A binder for this site on the GIY-YIG domain of Aquifex aeolicus UvrABC system protein C faces a mixed surface. Nonpolar side chains from helices and strands lie among lysines and exposed backbone groups, so covering the greasy parts means accommodating their polar neighbours too.

Target sequence: EKPGVYLFKKGNRPIYIGKAKNLKKRLLQHLKASEYDSKERAIISNSDNLEWIVTRNEYEALVLEIDLIQQYKPRYNV

Starting binder, an 83-residue miniprotein: MSDYEKGIKVIILLLEAMEEGADENSVAYKITKEAVEKFGEERTRELLGEIFIKIASDGGTENFTPEEMEFFELAVKVLEENQ

Predicted starting complex, target first:
């Protein structure tokens, strides 16, 4: 039930950044999708860690996601 | 249970502990409490993220570092003690 932003990372470099209304649900969706979606598998197989940042609300998650994507330009964010 | 199945269960329980109002008698809360006492809050979150990736990519614990294995074994011990 906690909104936020999550980062699939290689070392300290994010390679995919997303936001969620519910971080738990979203992370479990990525885990399941990696079994059958080639982009999801590529993201996970190229990552070595996962970080997440809880925000106060969905709006803060959206703003933070945009800011982080602009800052890092992660490879798998198109 | 295989290491994969144990890994999935540990991941689910620790993600549940992220929810507000988690039951302090729950297995998820107990695992989190013991992990934080041993590793600290920040390192516990990092370890969860690391094992998430390795369980998802490798399907098991074969590539866990010693610290990741220690974290995993602590979680499994608490899980099995509360079955």
């Amino acid at each position: 039930e906690k909104p936020g932003v999550y980062l699939f990372k290689k070392g300290n470099r994010p390679i995919y950044i997303g936001k969620a209304k519910n971080l738990k649900k979203r992370l479990l969706q990525h885990l399941k999708a990696s079994e059958y979606d080639s982009k999801e598998r590529a993201i996970i197989s190229n990552s070595d860690n996962l970080e997440w940042i809880v925000t106060r609300n969905e709006y803060e998650a959206l703003v933070l996601e945009i800011d982080l994507i602009q800052q890092y330009k992660p490879r798998y964010n198109v | 249970m295989s290491d994969y199945e144990k890994g999935i269960k540990v991941i689910i329980l620790l993600l549940e502990a992220m929810e507000e109002g988690a039951d302090e008698n729950s297995v998820a809360y107990k695992i989190t409490k013991e992990a934080v006492e041993k590793f600290g809050e920040e390192r516990t979150r990092e370890l969860l993220g690391e094992i998430f990736i390795k369980i998802a990519s490798d399907g098991g614990t074969e590539n866990f570092t010693p610290e990741e294995m220690e974290f995993f074994e602590l979680a499994v011990k608490v899980l099995e003690e509360n079955q």

All structures and binding effects here are computed rather than measured, and they may be mistaken.

At the start, binder helix 1 lies against target K24, L27 and L28 and reaches W52. Binder helix 3 covers target F8, L31, I44 and the strand around L50. Each mutant is made from the running best and compared with it.

The first mutant carries S57→R in binder helix 3, where the serine only grazes target I44. Predicted affinity goes up sharply. The arginine rests against target I44 and S45 and hydrogen-bonds to the backbone of S47. Its length probably lets it reach a surface that serine cannot. R57 is carried forward.

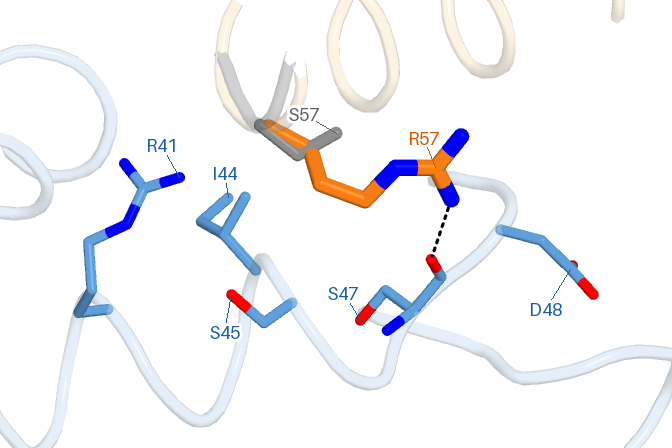
Binder S57→R, with the old side chain in gray, the new one in orange, and target R41, I44, S45, S47 and D48 in blue. In every panel, a dashed line is a polar contact in that particular model; the discussion ignores those that don't recur across predictions.

The next mutant pairs I12→E in helix 1 with E50→K in helix 3. Binder I12 touches target L28, while binder E50 skims target D48 and N49. With both replacements, the complex is predicted to form more readily. The new side chains keep the same partners, and binder I11 gains contact with target L31. These contacts do not clearly explain the gain, and neither replacement can take the credit alone. Both are kept.

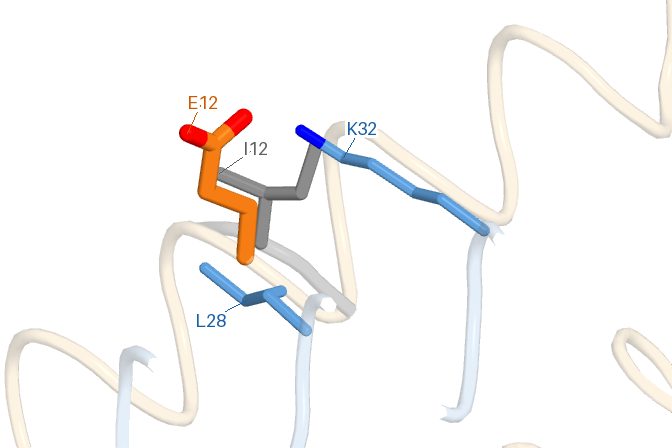
Binder I12→E beside target L28 and K32.

E12→I and G49→S come together. Binder E12 lies against target L28, and G49 in helix 3 shares a backbone-to-backbone hydrogen bond with target L50. The binder's modelled grip is greatly loosened. I12 still meets target L28, while S49 presses on target L50 and hydrogen-bonds to its backbone. Binder M18 and E19 gain contacts, but binder I11, I53 and R57 lose target L31, L50 and S45, respectively. A side chain at position 49 may crowd the close approach to the strand, though its effect cannot be separated from that of the reversal at 12. Neither replacement is kept.

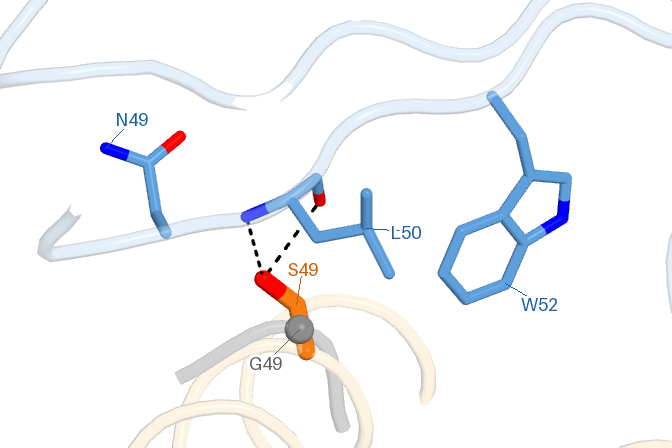
Binder G49→S beside target N49, L50 and W52.

E19→I replaces a helix 1 glutamate that touches target K2. Predicted recognition of the target improves over the running best. The isoleucine retains that contact and adds target L23, K24, W52 and V54, although binder L15 slips off target L28. A branched hydrocarbon probably suits this largely nonpolar patch better than a carboxylate, which is costly to take out of water. I19 joins the running best.

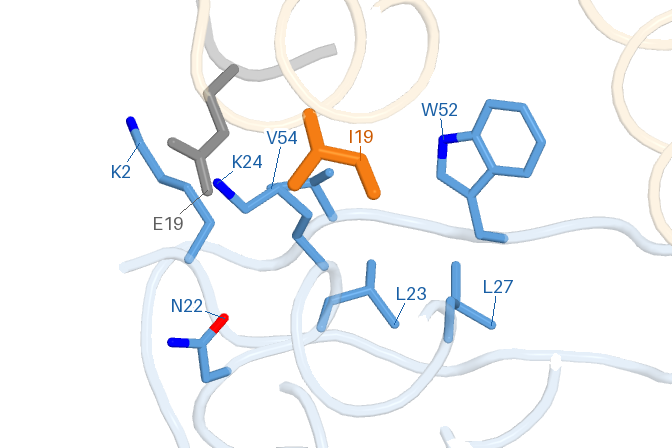
Binder E19→I among target K2, L23, K24, W52 and V54.

L48→F alters a helix 3 leucine that leans on target W52. Computed binding is roughly steady. The phenylalanine meets the same tryptophan. Elsewhere, binder L15 trades target W52 for K24 and L28, and binder G49 loses its backbone hydrogen bond. The ring seems to redistribute contacts without net benefit, so L48 stays.

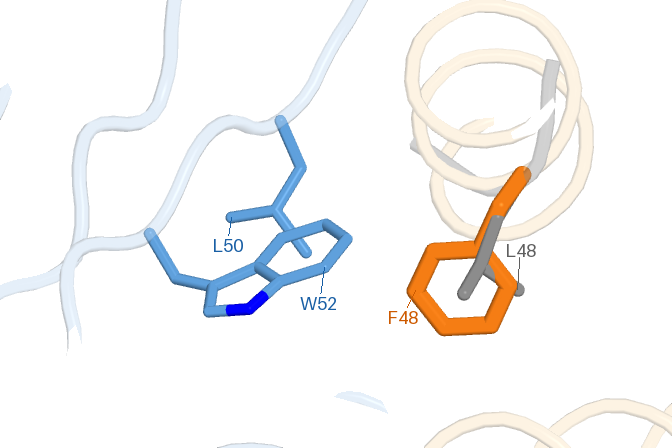
Binder L48→F beside target L50 and W52.

I8→Y changes a helix 1 residue in contact with target L31 and K32. The binder's predicted hold is essentially unchanged. The tyrosine keeps both partners and adds target L28, while binder R57 loses target S45. Isoleucine may already cover the useful surface here, and it is retained.

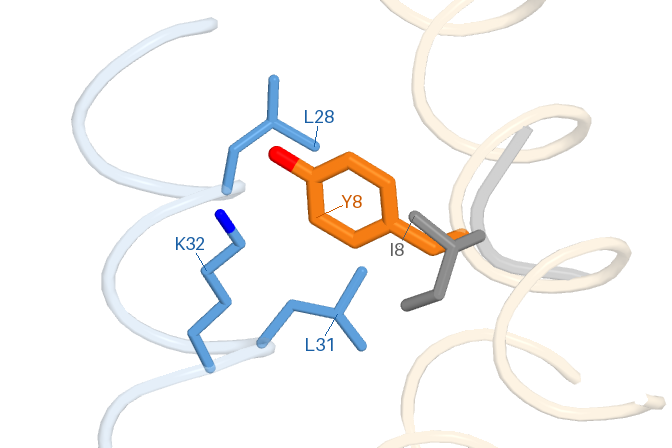
Binder I8→Y beside target L28, L31 and K32.

E20→D shortens a helix 1 side chain that lies along target K24 and forms a salt bridge with it. Predicted affinity stays about the same. The aspartate preserves both interactions and adds a hydrogen bond to the backbone of target K2. Such a bond may earn little where water competes for it. The running best keeps E20.

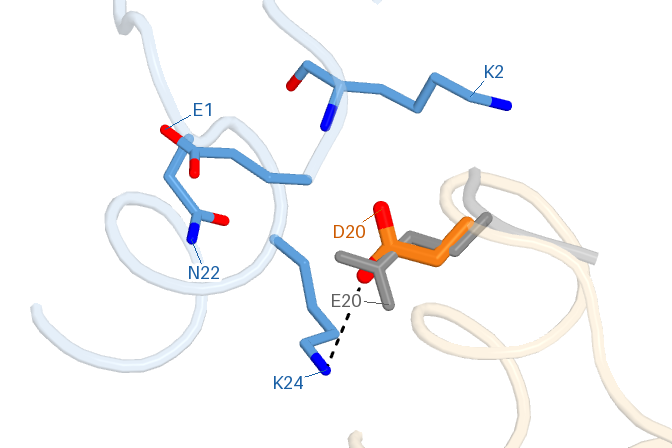
Binder E20→D near target E1, K2, N22 and K24.

E20→H removes the same glutamate, the salt-bridge partner of target K24. The complex is expected to form about as readily. The histidine touches target E1, K2 and K24 without a salt bridge, which suggests that the charge pair is replaceable. The histidine is not adopted.

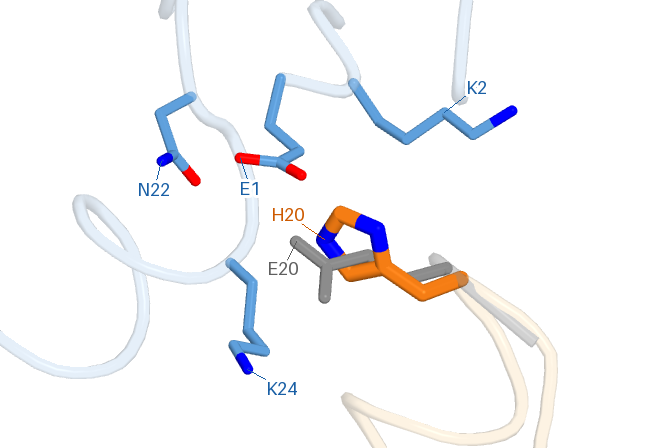
Binder E20→H near target E1, K2, N22 and K24.

The binder is next altered by E16→I in helix 1, where the glutamate of the running best only brushes target K24. Its modelled grip remains much as it was. The isoleucine makes equally faint contact, so the position probably lies too far out for a nonpolar group to help. E16 stays.

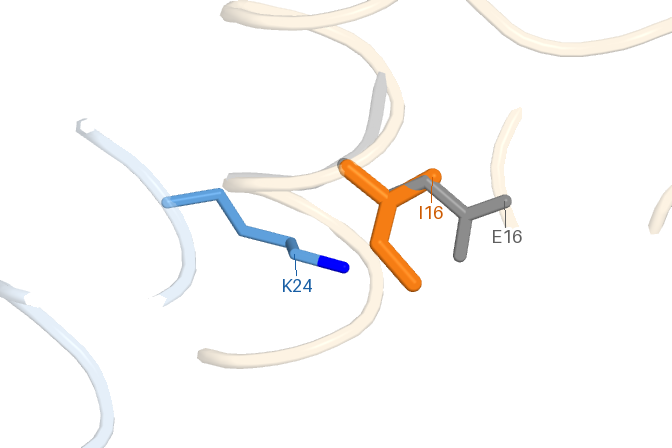
Binder E16→I near target K24.

R57→H replaces the helix 3 arginine, which in the running best rests on target I44 and S45. Predicted recognition is about equal to that of the running best. The histidine reaches both residues and hydrogen-bonds to target S45. Taken with the serine comparison, this suggests that reach matters more than a full positive charge. R57 is retained.

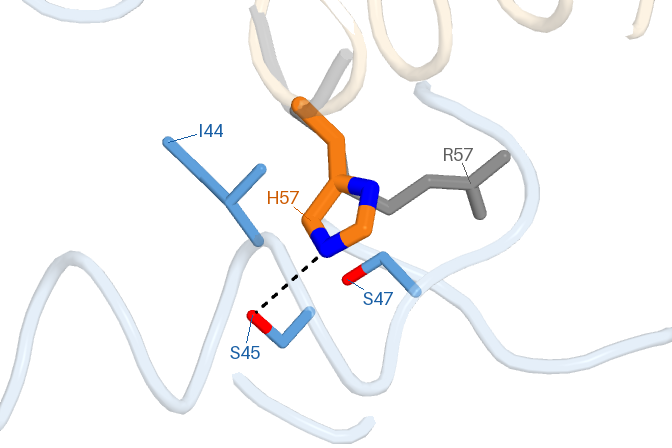
Binder R57→H beside target I44, S45 and S47.

L15→Y enlarges a helix 1 residue that contacts target L27 and W52. Computed binding holds about level. The tyrosine adds target K24, but binder I19 loses target V54, binder L48 loses target W52, and the backbone hydrogen bond of binder G49 disappears. Making room for the ring may cancel what it contributes. L15 stays.

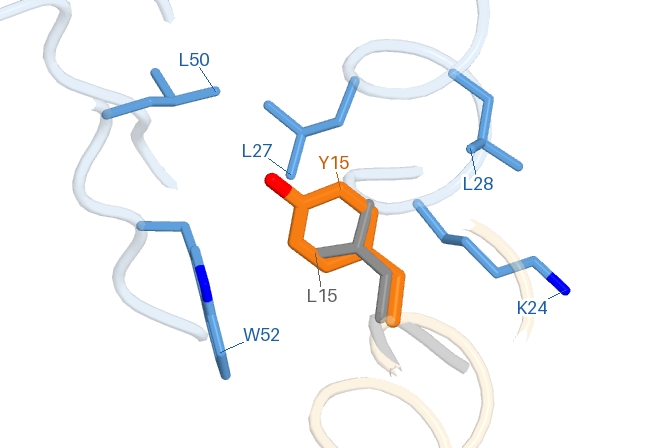
Binder L15→Y among target K24, L27, L28, L50 and W52.

M18→L exchanges a helix 1 methionine that sits against target W52. The binder's hold is predicted to be little changed. The leucine touches the same ring and no other contacts shift, so either nonpolar side chain appears to serve. M18 is kept.

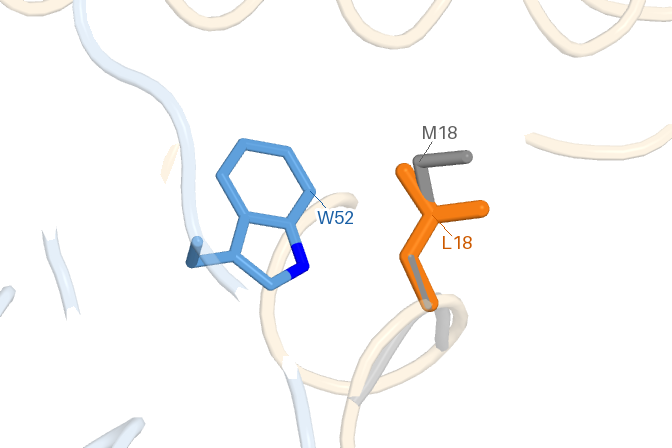
Binder M18→L beside target W52.

A56→F replaces a helix 3 alanine that touches target L31. Predicted affinity goes down slightly. The phenylalanine reaches target F8, H30, L31, Y36 and I44, while neighbouring binder I55 loses target L31. The ring may be too bulky to settle in without disturbing the helix, despite its wider contact. A56 stays.

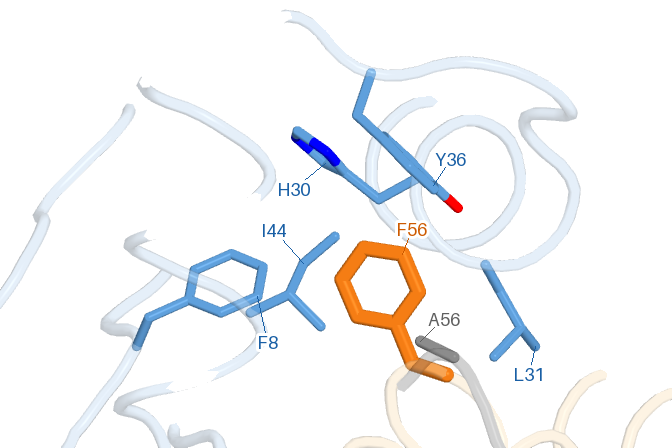
Binder A56→F among target F8, H30, L31, Y36 and I44.

E20→N puts a neutral amide in place of the helix 1 glutamate paired with target K24. The complex is predicted to form about as readily as before. The asparagine leaves that lysine and hydrogen-bonds to the backbone of target K2, while binder E16 moves against target K24. As with aspartate and histidine, one peripheral interaction seems to substitute for another. E20 remains.

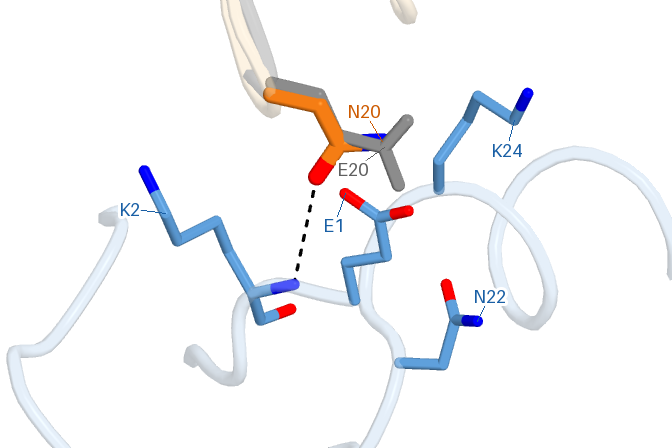
Binder E20→N near target E1, K2, N22 and K24.

The best design overall carries I12→E, E19→I, E50→K and S57→R, and is predicted to bind far better than the starting binder.

Final sequence: MSDYEKGIKVIELLLEAMIEGADENSVAYKITKEAVEKFGEERTRELLGKIFIKIARDGGTENFTPEEMEFFELAVKVLEENQ

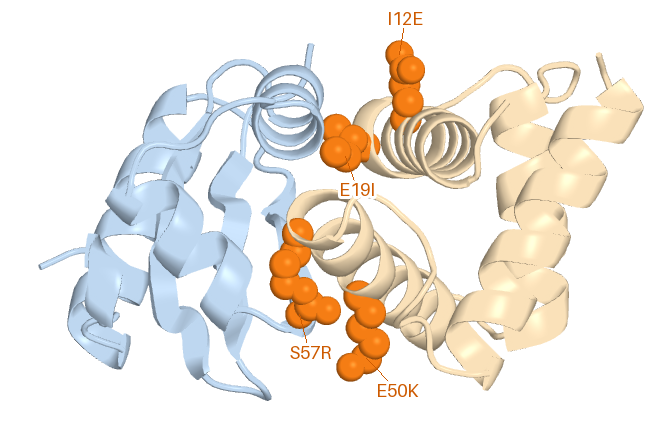
The final complex, with the target in pale blue, the binder in pale orange, and side chains that differ from the start as orange spheres.

The predictions favor a binder with a broad nonpolar face spread over two helices. Binder L15, M18, I19 and L48 gather around target W52, whose backbone hydrogen-bonds to binder R45. Binder I8, I11, F52, I55 and A56 surround target L31, and binder I53 covers target F8 and the stretch from S47 to L50. Of these, binder positions 11, 45, 52, 53 and 55 are never varied, so their roles rest on the modelled structure alone.

The clearest preferences are for a nonpolar side chain such as isoleucine at binder position 19, and for one at 57 large enough to reach target I44 and S45, as arginine and histidine are. Binder E12 and K50 are favored as a pair. Binder position 20 accepts varied polar residues, 16 tolerates isoleucine, and aromatic rings at 8, 15 or 48 bring no predicted advantage. The predictions argue mildly against a bulky ring at 56, and strongly against combining serine at 49 with isoleucine at 12, which leaves glycine the safer choice where helix 3 meets the target's strand.